# A nanobody against a Gilliamella antiterminator Q protein

The target is an antiterminator Q family protein from Gilliamella, and the binder is a 113-residue nanobody (VHH).

Target sequence: MIETKVLLKMWSNSIIASGLPNASRPTIYNAPIANRQYLLDEEVERIERAMTDLFNDSPERHSLVKSAYIHKKSCSSIAKIVNCRTDKITLMLSEAEFFIRGRVIDYFKNR

Starting nanobody: DVQLQASGGGSVQAGGSLRLSCVASQNIGSFYRMGWYRQVPGSQRERVALIRRGSPNYAGSVEGRFTISRDNAKNSIYLQMNNLKPEDSAVYYCRASLYTAYWGQGTQVTVSS

The predicted pose of the binder on its target:
Amino acid sequence: MIETKVLLKMWSNSIIASGLPNASRPTIYNAPIANRQYLLDEEVERIERAMTDLFNDSPERHSLVKSAYIHKKSCSSIAKIVNCRTDKITLMLSEAEFFIRGRVIDYFKNR
Amino acid sequence: DVQLQASGGGSVQAGGSLRLSCVASQNIGSFYRMGWYRQVPGSQRERVALIRRGSPNYAGSVEGRFTISRDNAKNSIYLQMNNLKPEDSAVYYCRASLYTAYWGQGTQVTVSS
């Protein structure tokens, strides 16, 4: 299975591109198809299921994944906003990523 | 919380047409994907049609017969179903995505021989 951080970056790219009416083409990828920048629709749906499960388990960790991957905020930036230590935000994000990994690993392990 | 209301199901004879509607409680431009899914008893819900960056995507079994469209002014998406077949009989659901998935209640489509 590819790294969960890479998977979530691809997920973020796919969501942002889907919402842009004038951005009809993905960035040209100069690597083999295995190094895609975007997820297929079925792959996005699997990530959405994992994100829904994360929200039901911990709205805080769900919001953290959105801040880090959709809004592209660093852990230190998030820590300043919520007035806590950066290493706490880093740990919480790692926990959220591990939760997502557990929900999607059977789907992505041979892809 | 997002509310989706699907309607337009019914009974038709094979070869007939139906148009499904799905109305969202918020501006549909905020969703990065919307679509139609269907389910027969005892089976998994299957994707029928998606609309995202203006280019629709269809399941092979419905391509050429079904058309998904949207009307931003009415906060709605539609599924025009032509040349209906008995195997199209199912409960049809609309779905919208904004980081999580939202589902409408189903609308029954029944196609008789």
């Amino acid at each position: 299975m590819i790294e969960t951080k890479v998977l979530l970056k691809m997920w973020s790219n796919s969501i942002i591109a889907s919402g842009l009416p004038n951005a009809s083409r993905p960035t040209i990828y100069n690597a083999p198809i295995a190094n895609r920048q975007y997820l297929l629709d079925e792959e996005v749906e699997r990530i959405e299921r994992a994100m829904t499960d994360l929200f039901n388990d911990s709205p805080e960790r769900h919001s953290l994944v959105k801040s880090a991957y959709i809004h592209k905020k660093s852990c230190s930036s998030i820590a300043k906003i919520v007035n806590c230590r950066t290493d706490k935000i880093t740990l919480m994000l790692s926990e959220a990523e591990f939760f997502i990994r557990g929900r999607v690993i059977d789907y992505f392990k041979n892809r | 919380d997002v509310q989706l209301q699907a309607s337009g199901g019914g009974s038709v004879q094979a070869g007939g047409s139906l148009r499904l509607s799905c109305v969202a409680s918020q501006n549909i431009g905020s969703f990065y994907r919307m679509g139609w899914y269907r389910q027969v008893p005892g089976s998994q819900r299957e994707r029928v049609a998606l609309i995202r960056r203006g280019s629709p995507n269809y399941a092979g079994s419905v391509e050429g017969r079904f058309t998904i469209s949207r009307d931003n002014a009415k906060n709605s998406i539609y599924l025009q179903m032509n040349n209906l077949k008995p195997e199209d009989s199912a409960v049809y659901y609309c779905r919208a995505s904004l980081y999580t998935a939202y589902w409408g209640q189903g609308t029954q489509v029944t196609v008789s021989s």

Numbering is sequential along each chain and follows no antibody scheme. The target's site is mostly helical. It includes an acidic stretch (Asp41, Glu42, Glu45, Glu48), largely nonpolar side chains (Trp11, Ile15, Met51, Phe55, Ile70), and a helix end leading into a loop (Ser18 to Pro21).

All structures and outcomes here are computed predictions, and none has been confirmed by experiment. Each design makes substitutions in the best nanobody so far, called the parent, and is compared with it.

## Around the acidic stretch

Q: In CDR3, Ser97 hydrogen-bonds to target Glu48. What does Ser97→Val do?

A: The design ranks far worse and has no reliable bound model. Valine lacks the hydroxyl and probably leaves a nonpolar branch against the carboxylate.

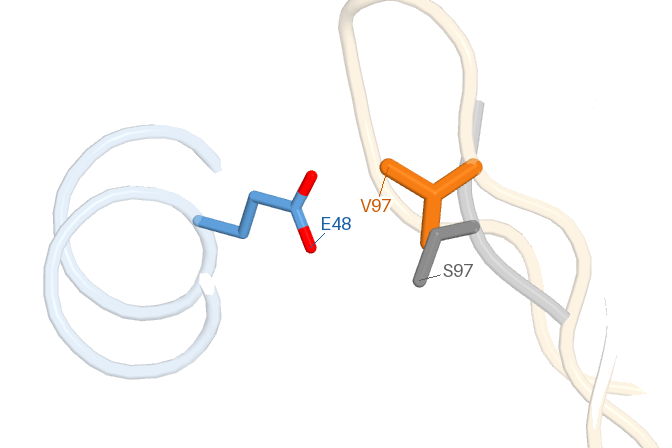
Ser97→Val beside target Glu48, with the old side chain in gray, the new one in orange and target residues in blue. Dashes in these pictures mark polar contacts in a single prediction; only those that persist from model to model count as bonds in the text.

Q: Arg52 in CDR2 rests on target Ser18 and forms a salt bridge with target Asp41. How does Arg52→Ser fare?

A: It is computed to be strongly unfavorable, and the nanobody's placement becomes uncertain. Serine is likely too short to keep these contacts, and it has no charge.

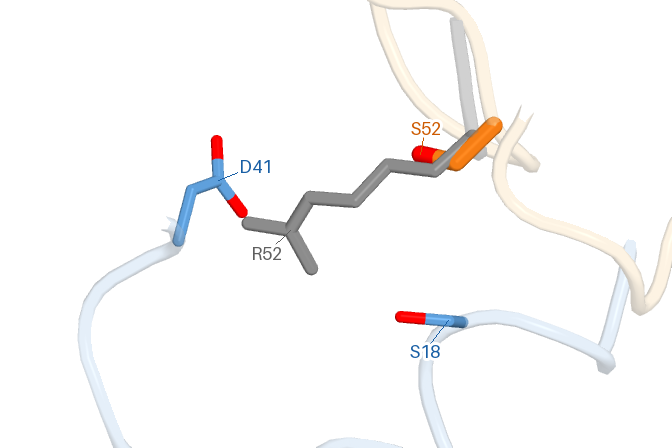
Arg52→Ser, overlaid on the parent's pose, with target Ser18 and Asp41.

Q: Leu50 in CDR2 lies against target Asp41. What follows from Leu50→Val?

A: This is expected to hurt, and no dependable complex emerges. The shorter side chain may fail to reach the target.

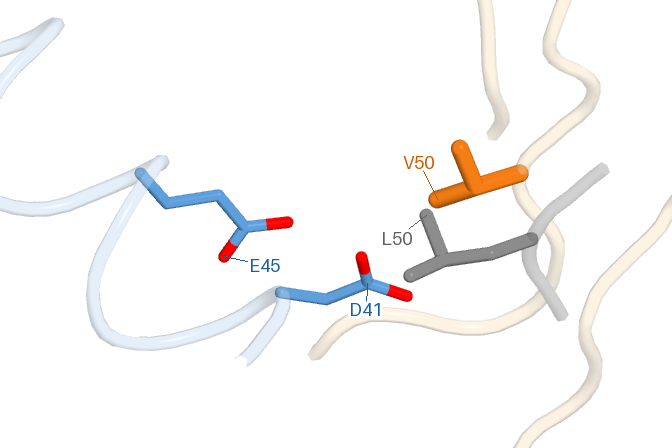
Leu50→Val with target Asp41 and Glu45.

Q: Binder Leu50 contacts target Asp41, while Arg95 in CDR3 forms salt bridges with target Glu45 and Glu48. What about Leu50→Thr with Arg95→Asn?

A: The pair ranks worse, with no trustworthy contacts to inspect. Lost charge pairing and lost packing are both plausible causes.

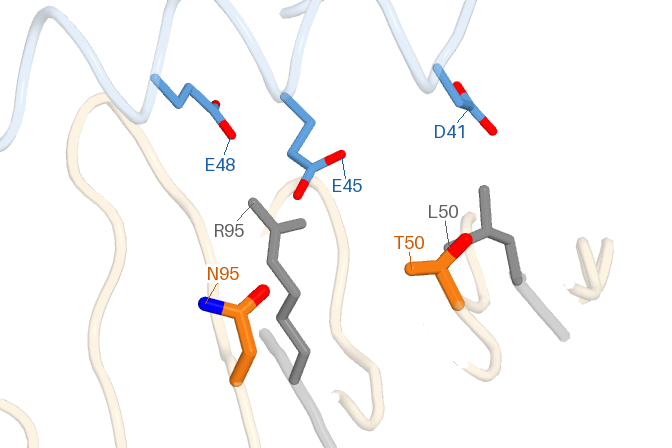
Arg95→Asn and Leu50→Thr with target Asp41, Glu45 and Glu48.

Q: Ala101 in CDR3 only grazes target Glu48 and Thr52. What is the effect of Ala101→Ile?

A: It is predicted to impair binding and leaves the pose unresolved. A branched hydrocarbon may suit these polar surroundings poorly.

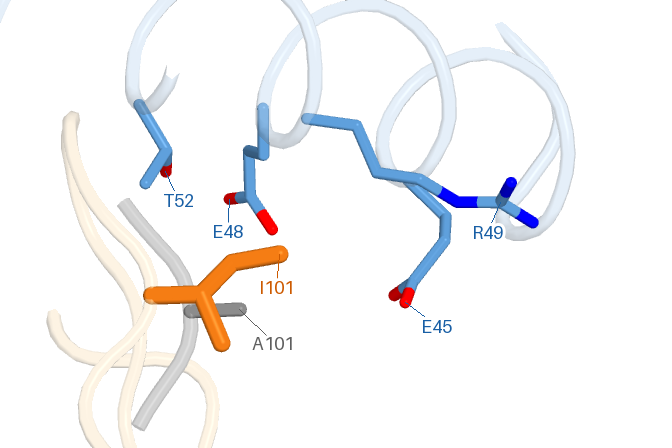
Ala101→Ile with target Glu45, Glu48, Arg49 and Thr52.

Q: What happens with Arg52→Gln, where the binder's arginine meets target Ser18 and Asp41?

A: The substitution is computed to be unfavorable, and the model settles on no clear arrangement. Glutamine is fairly long and polar but neutral, which suggests that charge matters here.

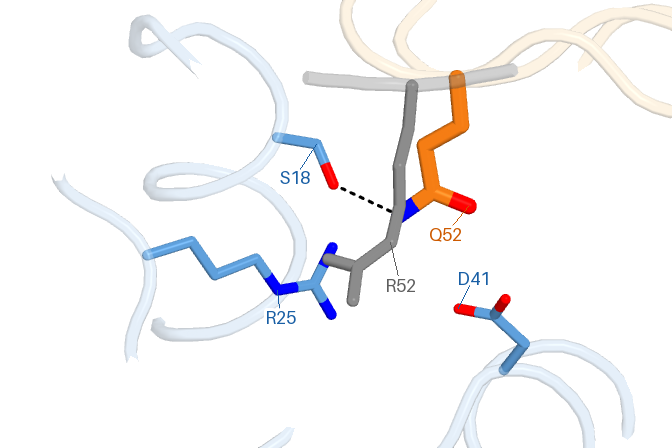
Arg52→Gln with target Ser18, Arg25 and Asp41.

Q: Leu50→Phe puts a ring where the binder's leucine touches target Asp41. How does it compare?

A: It ranks worse, and its contacts cannot be assigned with confidence. Since the smaller valine also loses, the position seems sensitive to shape.

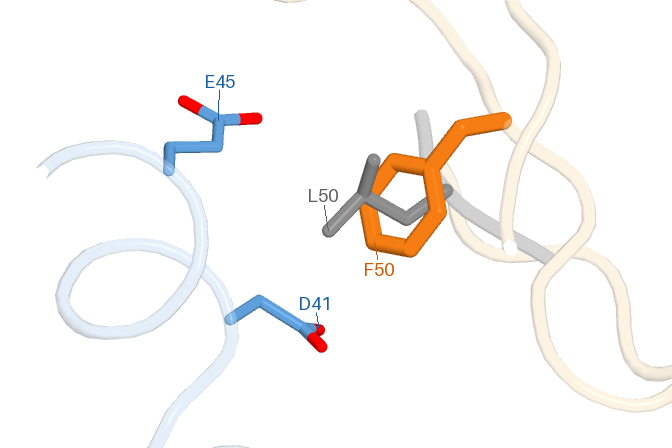
Leu50→Phe with target Asp41 and Glu45.

Q: Arg33 in CDR1 forms salt bridges with target Asp41 and Glu45 and hydrogen-bonds to that aspartate's backbone. What does Arg33→Asn do?

A: It is expected to hurt greatly, and no credible pose results. A short, neutral amide probably cannot span these carboxylates or offset their charge.

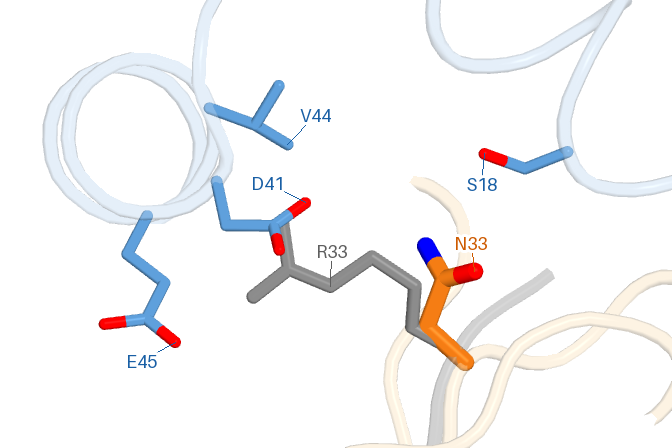
Arg33→Asn, overlaid on the parent's pose, with target Ser18, Asp41, Val44 and Glu45.

## Near target Ser18

Q: Arg53 in CDR2 just brushes target Ser18 and Leu20. How does Arg53→Lys fare?

A: It is predicted to impair binding, with the placement in doubt. The charge is preserved, and the parent's faint contacts do not explain the result.

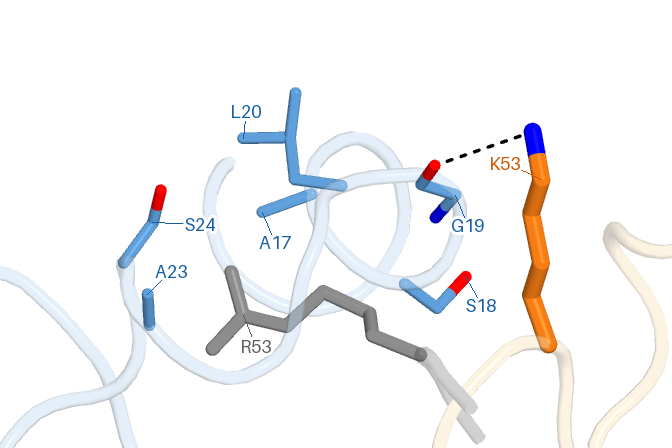
Arg53→Lys with target residues including Ser18, Gly19 and Leu20.

Q: What about Arg52→Lys, which replaces the binder's arginine against target Ser18 and Asp41?

A: This design ranks better and becomes the parent. Lys52 keeps the packing and the salt bridge, and adds a hydrogen bond to target Asn22. Elsewhere, binder Arg47 gains a salt bridge with target Glu42, and binder Thr100 a hydrogen bond to target His62. Taken with serine and glutamine, this suggests that the position needs a positive charge, with lysine perhaps fitting more easily than arginine.

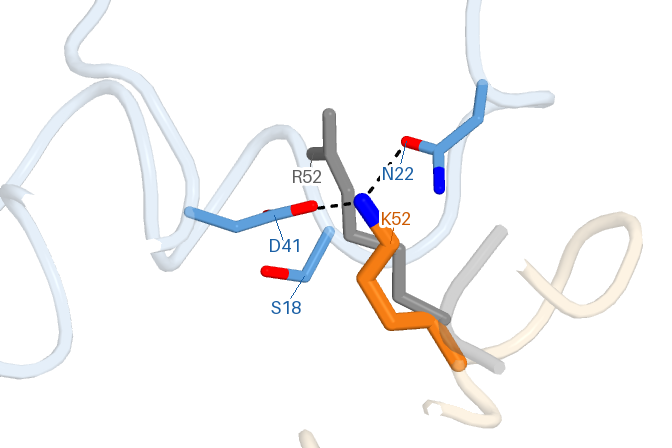
Arg52→Lys with target Ser18, Asn22 and Asp41.

Q: Binder Arg33 now touches target Val44 while still pairing with target Asp41 and Glu45. What follows from Arg33→Thr?

A: The change is computed to be highly unfavorable, with no reliable complex. Like asparagine, threonine lacks the reach and charge that this position appears to need.

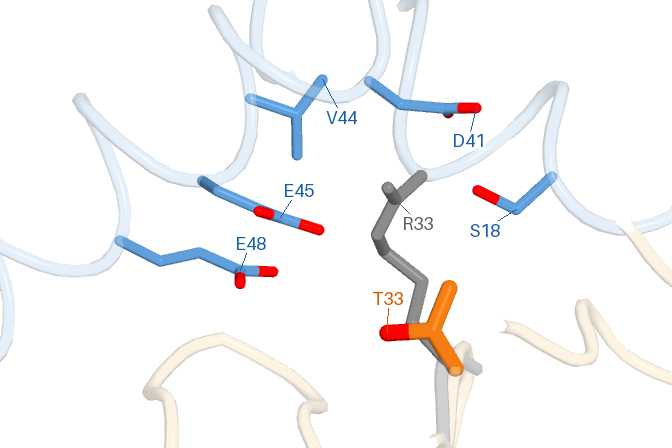
Arg33→Thr, overlaid on the parent's pose, with target residues including Asp41, Val44 and Glu45.

## The CDR3 contact surface and the neighboring loops

Q: Binder Gly54 barely reaches target Leu20 and Pro21, while binder Thr100 sits on target Thr52 and hydrogen-bonds to target His62. What do Gly54→Ser and Thr100→Gly do together?

A: They rank far worse, and the pose is uncertain. Removing the threonine side chain may cost its contacts, or serine may restrict the CDR2 backbone.

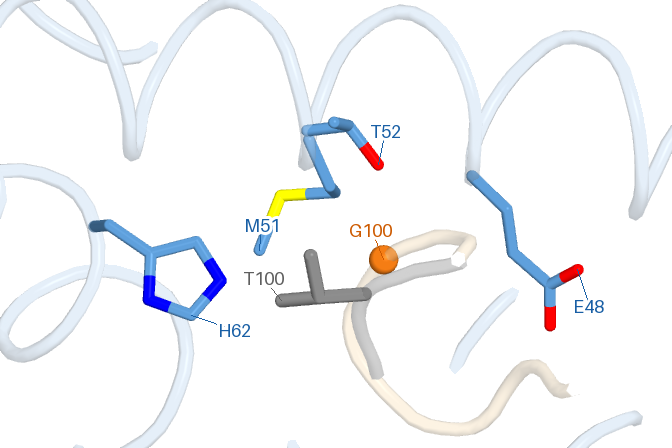
Thr100→Gly with target Glu48, Met51, Thr52 and His62.

Q: Binder Leu50 rests on target Asp41, and binder Asn57 hydrogen-bonds to target Asn22 and Asp41. How does Leu50→Pro with Asn57→Gln compare?

A: The combination is predicted to impair binding severely and yields no convincing arrangement. Proline may distort its strand, and the longer glutamine may misplace its amide.

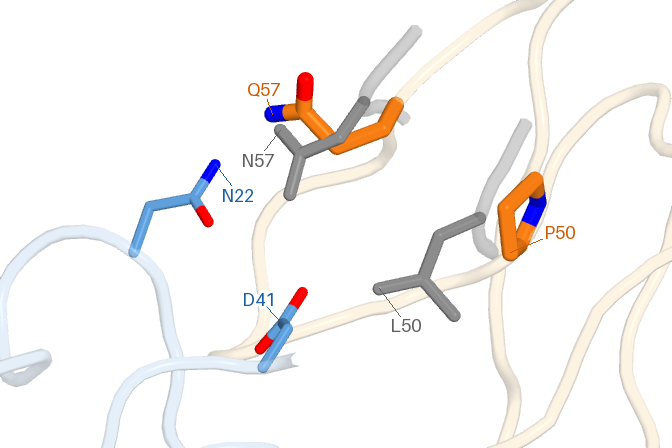
Asn57→Gln and Leu50→Pro with target Asn22 and Asp41.

Q: Tyr32 in CDR1 touches target Ile15, and Tyr99 in CDR3 nestles among target Trp11, Ile15, Lys66 and Ile70. What about Tyr32→Asp with Tyr99→Arg?

A: Together they are expected to hurt badly, and the new contacts are unresolved. Both trade an aromatic ring for a charge, probably a poor match for this largely nonpolar patch.

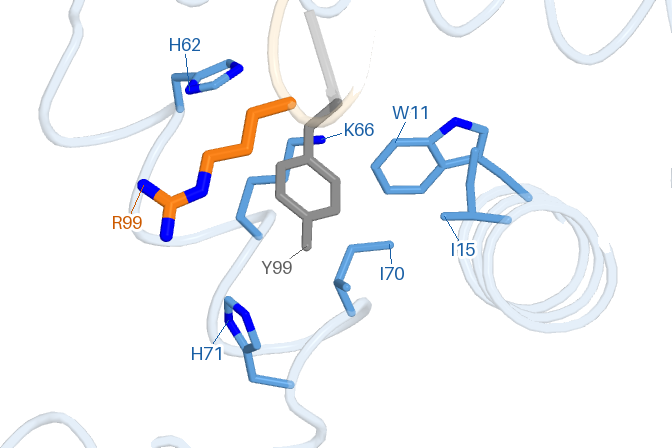
Tyr99→Arg with target residues including Trp11, Ile15, Lys66 and Ile70.

Q: Binder Ser55 skims target Asn22, and binder Tyr99 occupies the patch around target Ile15. What happens with Ser55→Thr and Tyr99→Arg?

A: This design also ranks far worse, without a dependable pose. The shared arginine is the likelier cause, perhaps through lost ring packing and repulsion from target Lys66, but it is never tested alone.

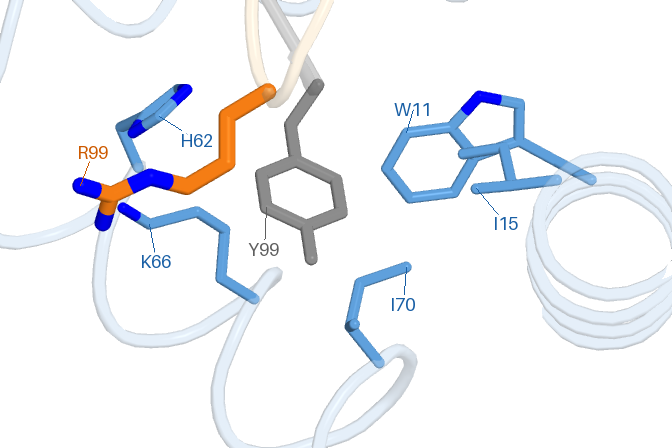
Tyr99→Arg, overlaid on the parent's pose, with target Trp11, Ile15, His62, Lys66 and Ile70.

Q: Binder Thr100 contacts target Thr52 and hydrogen-bonds to target His62. What is the effect of Thr100→Met?

A: It is computed to be strongly favorable, and Met100 joins Lys52 in the parent. The methionine lies against target Met51, Thr52 and Phe55. Binder Tyr99 gains a backbone hydrogen bond with target His62, and binder Arg53 settles on target Ser18, although Lys52 loses its hydrogen bond to target Asn22. A long, flexible, nonpolar side chain probably covers hydrophobic surface that threonine cannot reach.

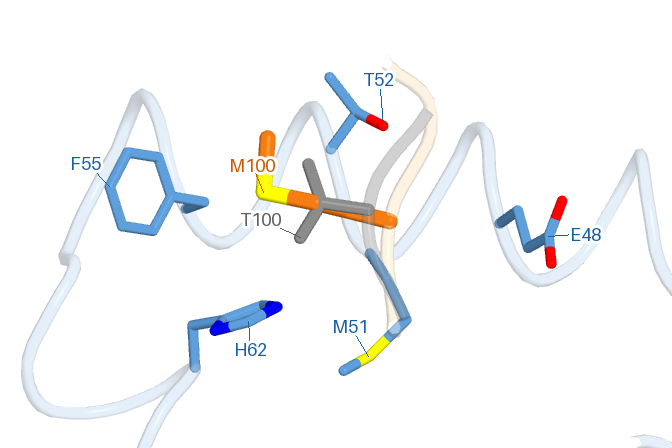
Thr100→Met with target Glu48, Met51, Thr52, Phe55 and His62.

Q: Binder Leu50 touches target Asp41, and binder Met100 covers target Met51, Thr52 and Phe55. How do Leu50→His and Met100→Leu fare?

A: The pair is predicted to impair binding sharply, leaving no trustworthy model. Histidine may fit poorly, as other replacements for Leu50 seem to, so the design does not show whether leucine can stand in for Met100.

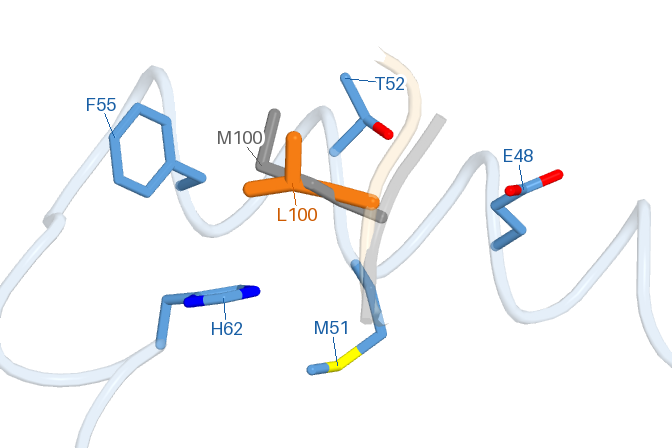
Met100→Leu with target Glu48, Met51, Thr52, Phe55 and His62.

Q: Binder Asn57 now only grazes target Asp41, and binder Ala101 makes a backbone hydrogen bond with target Thr52. What do Asn57→Thr and Ala101→Glu do?

A: They are expected to help, and both are kept. Thr57 remains marginal, while Glu101 retains the backbone bond and lies against target Arg49 and Thr52. Binder Ser97 gains packing against target Glu48, and binder Arg53 loses its packing against target Ser18. Glutamate may suit the nearby arginine better than alanine or isoleucine does, though no salt bridge is modelled and neither substitution can be credited alone.

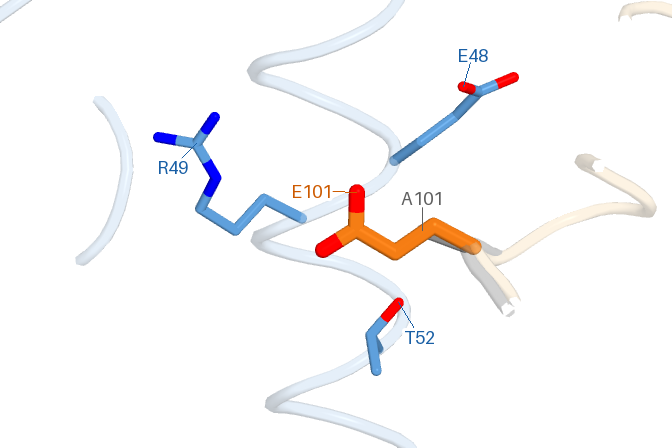
Ala101→Glu with target Glu48, Arg49 and Thr52.

## The whole interface

The best design carries Arg52→Lys, Asn57→Thr, Thr100→Met and Ala101→Glu. It ranks far better than the starting nanobody, and its interface is predicted with confidence.

Final nanobody: DVQLQASGGGSVQAGGSLRLSCVASQNIGSFYRMGWYRQVPGSQRERVALIKRGSPTYAGSVEGRFTISRDNAKNSIYLQMNNLKPEDSAVYYCRASLYMEYWGQGTQVTVSS

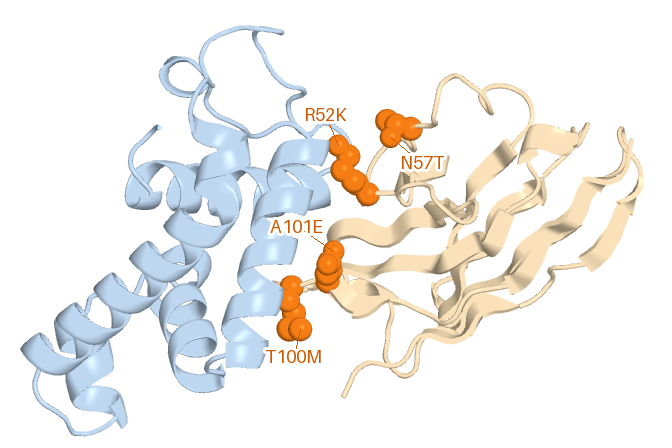
The final complex, with the target in pale blue, the binder in pale orange and side chains that differ from the start as orange spheres.

The predictions favor long, positive side chains facing the target's acidic stretch. Binder Arg33 and Lys52 have the clearest support, while binder Arg47 and Arg95 also form salt bridges. Beside them, the binder does best with a small hydroxyl at Ser97 for target Glu48 and with Leu50 against target Asp41. The binder's Tyr37, never varied, hydrogen-bonds to target Glu45, and arginine is preferred to lysine at binder position 53.

On the target's nonpolar surfaces, the predictions favor binder Met100 reaching target Phe55. Paired substitutions give less certain support for keeping the binder's aromatic Tyr32 and Tyr99 against target Ile15, and for combining Glu101 with Thr57.

They disfavor neutral side chains at binder positions 33 and 52, branched hydrocarbons at 97 and 101, reshaping Leu50 and, probably, a charge in place of Tyr99.